# Shaping a Nanobody Against a DUF1801 Domain-Containing Protein

The surface that this nanobody covers on its target, a DUF1801 domain-containing protein, is built from strands and neighbouring loops, including the chain's C-terminal tail. It mixes aromatic and aliphatic side chains with charged ones.

Target sequence: MPHRPPPPAPPGGAGGGGRSLDALVERSVAGVRKAVRWNSPFYGVEGRGWFLSFHCFTKYVKVTFLNGASLRPVPPVASKHEMVRYFHIHEGDEIDEELWVSWLEQAAGLPGEKLF

Starting nanobody: QVQLVESGGGSVQAGGSLRLSCAASGNTSSVIVFGWFRQAPGKEREGVAALNLGDGNTYYADSVKGRFTVSLDNAKNTVYLQMNSLKPEDTALYYCAAINDEIDIAAGLIFGWGYWGQGTQVTVSA

Computed backbone of the complex, before any changes:
Amino acid sequence: MPHRPPPPAPPGGAGGGGRSLDALVERSVAGVRKAVRWNSPFYGVEGRGWFLSFHCFTKYVKVTFLNGASLRPVPPVASKHEMVRYFHIHEGDEIDEELWVSWLEQAAGLPGEKLF
Amino acid sequence: QVQLVESGGGSVQAGGSLRLSCAASGNTSSVIVFGWFRQAPGKEREGVAALNLGDGNTYYADSVKGRFTVSLDNAKNTVYLQMNSLKPEDTALYYCAAINDEIDIAAGLIFGWGYWGQGTQVTVSA
């Protein structure tokens, strides 16, 4: 089984309890692997590499879809890196769980990336 | 452009120490992370240690925590990897690498390793 470090601080703007982003990833992707780099959790699939990360800022959580340009619908926030897309979660945002489950399943099914 | 040149590799017996150096030149003010990677014969290249220049935070692979230390000498633009308590499984070609993408560390750790040295061999005998 892959190592499963605890996430760093909880995401800002995400609700408490079982609806945190970490919990959503775990229930959406079977066999998910987790790592932490500089307070950013990374999520991957054993044998395929890494597909998602997030970082908690004071006012929002920045979610990084590492191969986000291949997702449908494409996540809304562009990056300098042509394959990368972001989503910003602010406090009080309502999370469209059907959309997020779809995104996470798509992302986990793509070839992942090697993490440092 | 950034050029990276490693030195300090060699042969050592298990339990010994080595210090690798990575001299950086060129447009070094744009660098945001220095890292060390290694590749043993027949294995994939793996990250060993990294130093975030913005906040000084470090990262170490589990296999080297407590034994290896990454550091920077700003005056010399030189990154070091101090390797203590070396084991035969540390035998590898060691590379210095750098990220100069300042916008997003997460994407940078994946896609942003744009500059690489030629490598320096470390051999640890039993």

Numbering runs sequentially along each chain, not by an antibody scheme. All structures and binding changes described here are computational predictions, not experimental observations.

At the start, the binder's three variable loops, CDR1 to CDR3, gather around target Trp38. CDR3 also reaches across target Phe42, Leu66 and Val84, while the framework meets the tail. This nanobody is our first lead.

## Design 1: Isoleucine 105 to asparagine

This variant's engagement with the target is predicted to remain about steady. In CDR3, isoleucine lies against target Trp38, whereas asparagine hydrogen-bonds to target His55. Binder Thr58 and Tyr59 also lose contact with that tryptophan, while binder Ala106 gains target Thr64. The exchanges may roughly cancel, and the starting nanobody remains the current lead.

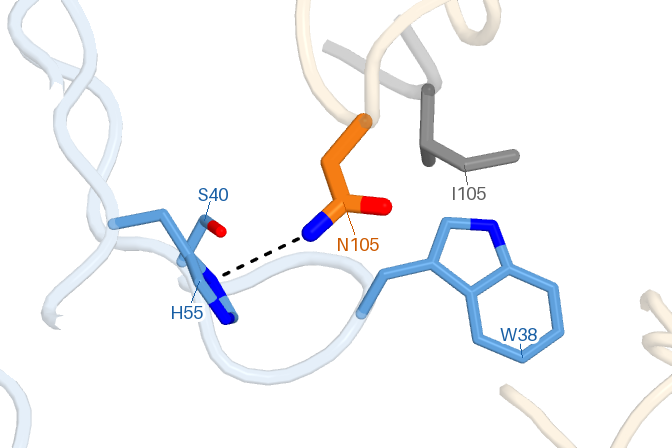
Isoleucine 105 (gray) to asparagine (orange), with target Trp38, Ser40 and His55 in blue. Here and below, any dashes link polar atoms that lie close in one sampled model; the discussion ignores those that don't recur across predictions.

## Design 2: Alanine 50 to valine

The predicted consequence of valine at this CDR2 position is worse binding. Alanine fits against target Trp38 and Phe116, and the variant cannot be placed reliably. A branched side chain may be too bulky for that space, so alanine stays.

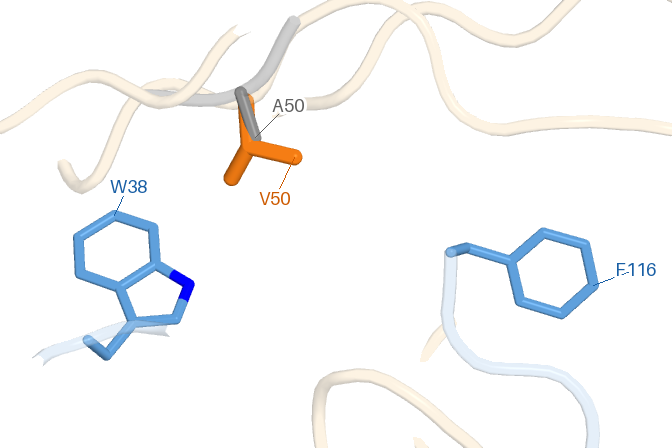
Alanine 50 to valine, beside target Trp38 and Phe116.

## Design 3: Alanine 107 to isoleucine

If this CDR3 mutation is applied, binding is expected to go up. Alanine touches target Val84, while isoleucine reaches target Tyr86 as well. The added nonpolar contact plausibly outweighs binder Phe111 parting from target Leu66. This becomes the current lead.

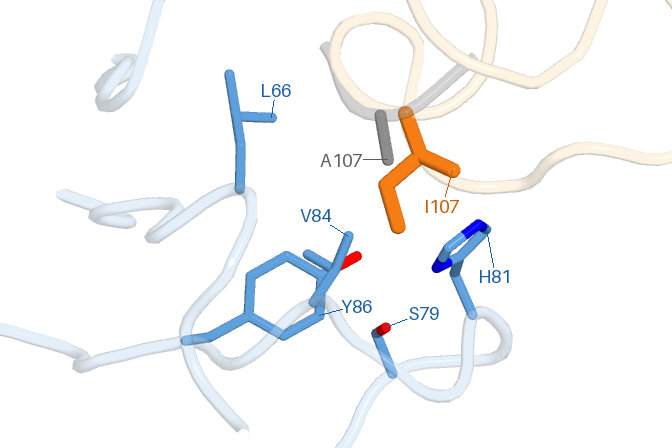
Alanine 107 to isoleucine, near target His81, Val84 and Tyr86.

## Design 4: Isoleucine 110 to histidine

For this variant, computed affinity declines sharply. Isoleucine, in CDR3, nestles among target Phe42, Leu66, Glu113 and Leu115. With histidine, no dependable complex emerges, suggesting that a flat, polar ring suits this largely hydrophobic patch poorly. The lead is unchanged.

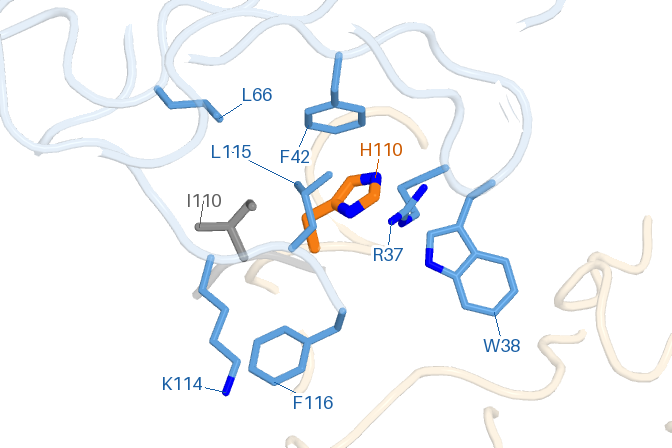
Isoleucine 110 to histidine, among target Phe42, Leu66 and Leu115.

## Design 5: Valine 33 to alanine

The verdict on this CDR1 mutation is reduced predicted binding. Valine rests on target Trp38, but alanine makes no consistent contact, and binder Asn57 and Thr58 lose that tryptophan too. Valine, which is retained, may help hold the whole cluster together.

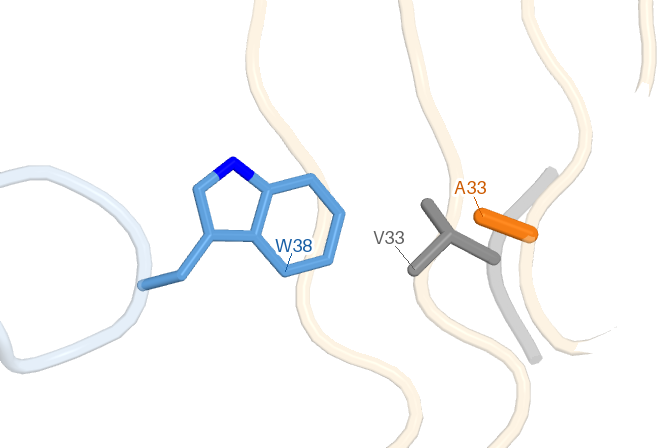
Valine 33 to alanine, beside target Trp38.

## Design 6: Asparagine 52 to arginine

This variant's modelled engagement with the target intensifies. Both side chains contact target Trp38 from CDR2, though the long arginine may cover an aromatic ring better. Elsewhere, binder Arg45 gains a backbone hydrogen bond to target Lys114, while binder Ile103 and Ile107 lose target Lys80 and Tyr86, respectively. Arg52 joins Ile107 in the current lead.

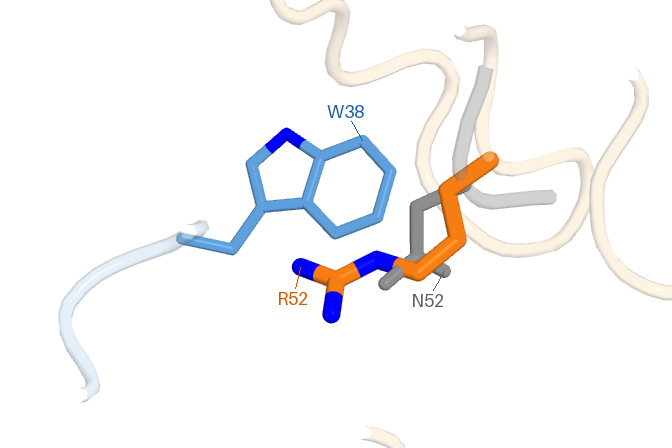
Asparagine 52 to arginine, beside target Trp38.

## Design 7: Tyrosine 59 to arginine, aspartate 104 to leucine, isoleucine 105 to leucine

Together, these mutations make predicted binding much worse. In CDR2, Tyr59 hydrogen-bonds to target Arg37. Arginine instead bonds to the backbone of target Phe116 and brings like charge close to Arg37. In CDR3, Leu104 still touches target Tyr86 but forfeits aspartate's hydrogen bond to it and salt bridge with target Lys62. Binder position 105 moves from target Trp38 to His55 and Phe57 as the nanobody shifts.

Repulsion and lost polar bonds are plausible causes, but no mutation can be singled out. None is kept.

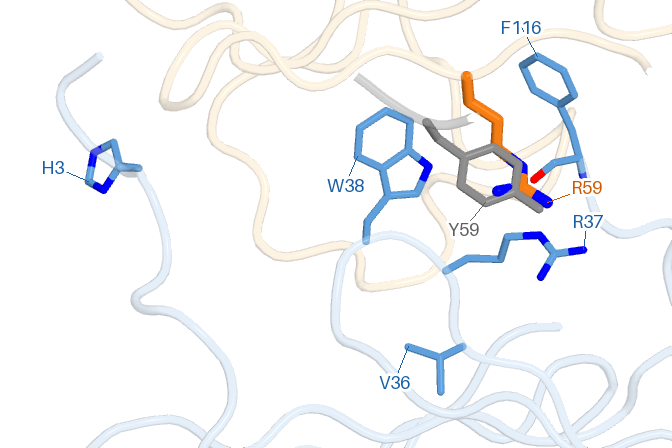
Tyrosine 59 to arginine, with target Arg37, Trp38 and Phe116.

## Design 8: Isoleucine 103 to aspartate, aspartate 104 to serine, tryptophan 113 to tyrosine

If these CDR3 mutations are applied, binding is expected to fall steeply. In the lead, binder Ile103 has no regular partner, Asp104 bonds to target Lys62 and Tyr86, and binder Trp113 lies against target Phe116. The variant has no trustworthy placement, so losing the salt bridge and shrinking the aromatic ring are only candidate explanations. The lead stands.

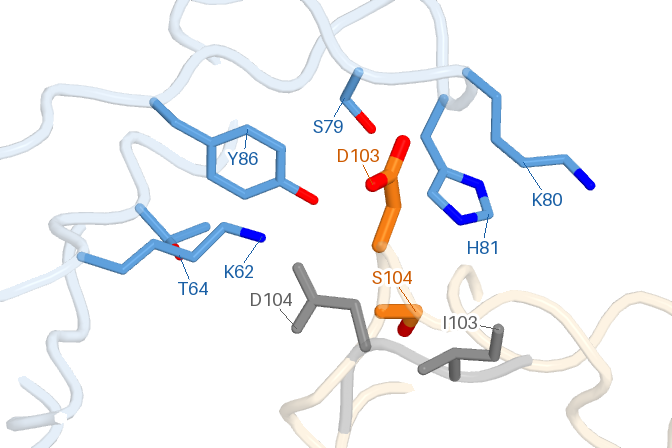
Aspartate 104 to serine and isoleucine 103 to aspartate, near target Lys62, Lys80 and Tyr86.

## Design 9: Asparagine 57 to isoleucine

For this CDR2 variant, predicted affinity declines. Either side chain touches target Trp38, and binder Arg45 loses its backbone hydrogen bond to target Lys114. The local contacts do not explain the decline. Asparagine stays.

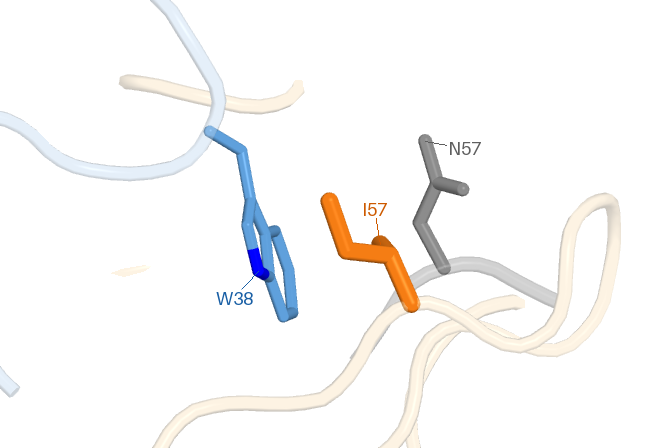
Asparagine 57 to isoleucine, beside target Trp38.

## Design 10: Arginine 52 to valine, threonine 58 to tryptophan, phenylalanine 111 to asparagine

The computed verdict on this combination is greatly reduced binding. In the lead's CDR2, Arg52 lies on target Trp38 and Thr58 makes a backbone hydrogen bond to it. In CDR3, Phe111 covers target His81, Val84 and Glu113. The variant's position is uncertain and the causes cannot be separated, although both patches may be disturbed. All three mutations are dropped.

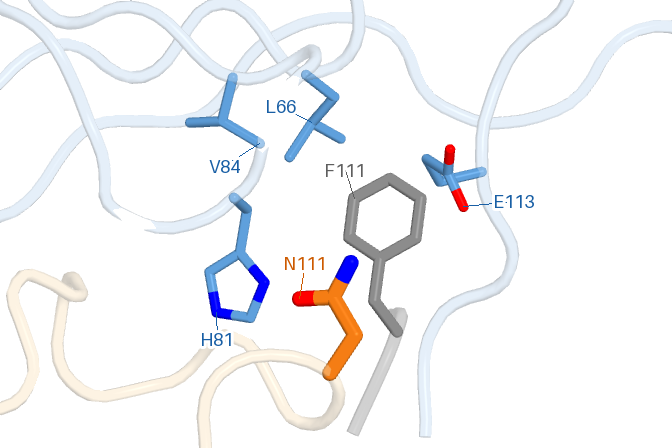
Phenylalanine 111 to asparagine, with target Leu66, His81, Val84 and Glu113.

## Design 11: Leucine 109 to serine

This variant's engagement with the target is predicted to fade dramatically. Leucine, in CDR3, presses against target Arg37 and Trp38, and serine yields no convincing bound arrangement. A small, polar side chain probably cannot replace that nonpolar bulk, so leucine remains.

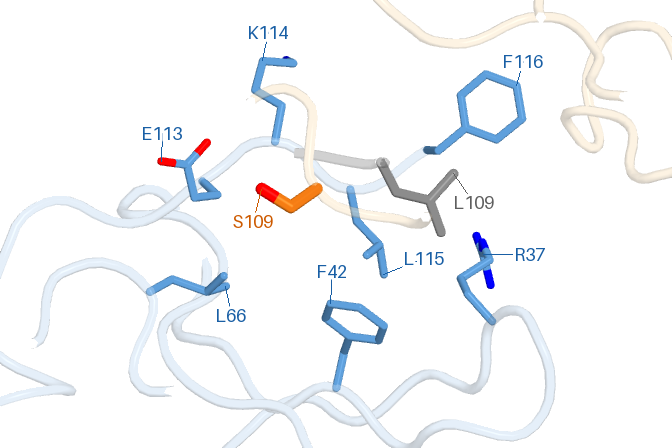
Leucine 109 to serine, near target Arg37, Phe42 and Phe116.

## Design 12: Alanine 50 to tyrosine, arginine 52 to threonine, tyrosine 59 to arginine

The modelled consequence of these CDR2 mutations is far weaker binding. Binder Tyr50 keeps target Phe116 but loses Trp38, which binder Thr52 still touches. Binder Arg59 trades a hydrogen bond with target Arg37 for a close approach of like charges. The nanobody repositions: its Phe37 leaves target Phe116, and its Asn57 and Thr58 leave target Trp38.

Crowding and repulsion would fit designs 2 and 7, but neither is isolated here. The current lead is retained.

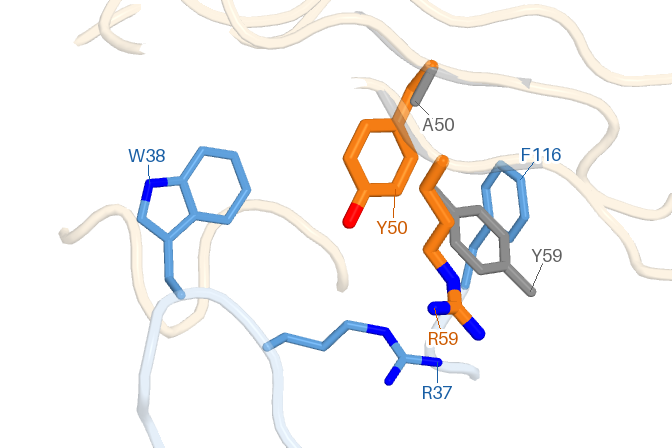
Tyrosine 59 to arginine and alanine 50 to tyrosine, with the old binder laid onto the new pose beside target Arg37, Trp38 and Phe116.

## Design 13: Glutamate 102 to tyrosine, isoleucine 103 to valine, isoleucine 107 to tyrosine

If these CDR3 mutations are applied, binding is expected to rise. Binder positions 102 and 103 have no consistent partners in the lead; now the tyrosine grazes target Trp38 and the valine meets target Lys80. Binder Tyr107 keeps target His81 and exchanges Val84 for Lys80.

Nearby, binder Asp101 gains a salt bridge with that lysine and binder Ile105 reaches target Ser40, although binder Asp104 loses its packing against target Tyr86. Surrounding the lysine may explain the gain, but credit belongs to the set, which is carried forward.

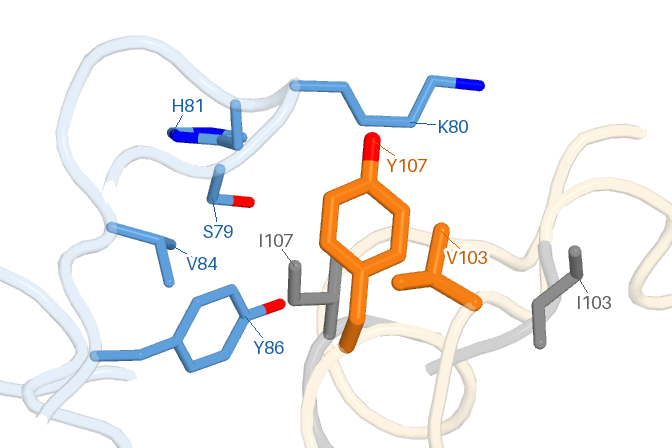
Isoleucine 107 to tyrosine and isoleucine 103 to valine, near target Lys80, His81 and Val84.

## Design 14: Isoleucine 110 to glutamine

For this variant, predicted affinity drops steeply. Glutamine gives up isoleucine's contacts with target Phe42 and Leu66, hydrogen-bonding instead to the backbone of target Lys114 and Leu115. The binder shifts, and its Val33 and Thr58 lose target Trp38. As with histidine, a polar residue seems a poor substitute here, even with new hydrogen bonds. Isoleucine stays.

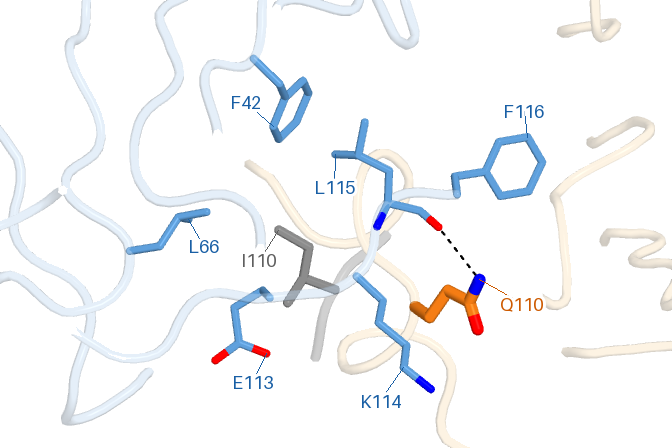
Isoleucine 110 to glutamine, among target Phe42, Leu66, Lys114 and Leu115.

## Design 15: Isoleucine 105 to alanine

The verdict on this mutation is much weaker predicted binding. In the current lead, isoleucine sits on target Ser40 and Phe42, and alanine gives no reliable complex. Since asparagine is tolerated in design 1, reach may matter more than hydrophobicity, or the altered loop may depend more on this position. The mutation is dropped.

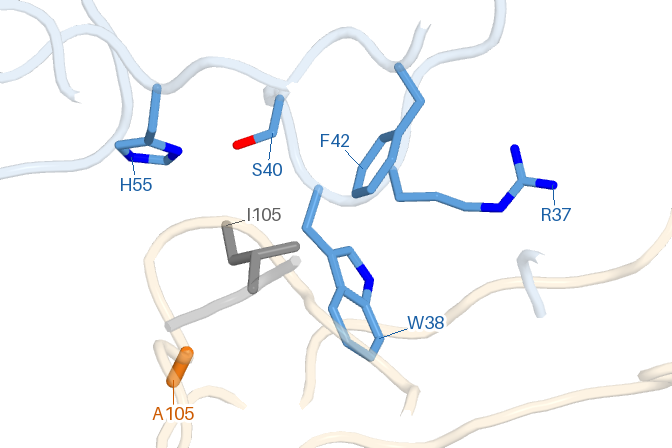
Isoleucine 105 to alanine, laid onto the earlier design's pose near target Trp38, Ser40 and Phe42.

## The resulting nanobody

Design 13 is the best overall, with a confidently modelled interface and far better predicted binding than the start. Its new residues are Arg52, Tyr102, Val103 and Tyr107.

Final sequence: QVQLVESGGGSVQAGGSLRLSCAASGNTSSVIVFGWFRQAPGKEREGVAALRLGDGNTYYADSVKGRFTVSLDNAKNTVYLQMNSLKPEDTALYYCAAINDYVDIAYGLIFGWGYWGQGTQVTVSA

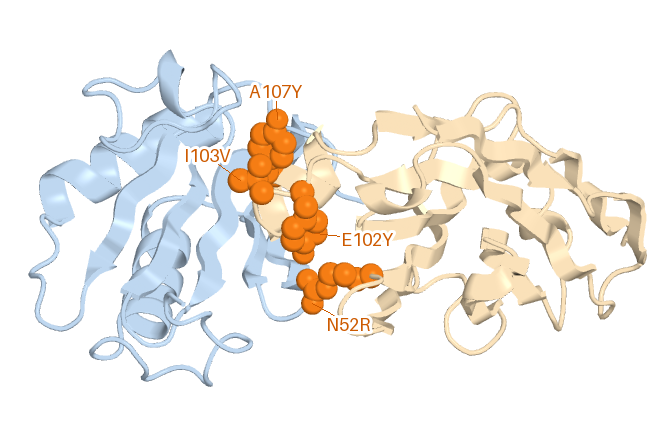
The final complex, with the target pale blue, the binder pale orange and side chains that differ from the start as orange spheres.

## What this target wants from a binder

The predictions favor enclosing target Trp38 with binder Val33, a small Ala50, a long Arg52, Asn57 and a bulky, nonpolar Leu109. They also favor hydrophobic Ile110 against target Phe42 and Leu66, and a side chain larger than alanine at binder position 105.

With less certainty, since the evidence comes from combined mutations, they favor binder Val103 and Tyr107 around target Lys80, aspartates at 101 and 104 facing target lysines, and aromatic residues at binder positions 59, 111 and 113.

They disfavor extra bulk at binder position 50, polar residues at 110, isoleucine at 57, trimming 33, 105 or 109, and probably positive charge beside target Arg37.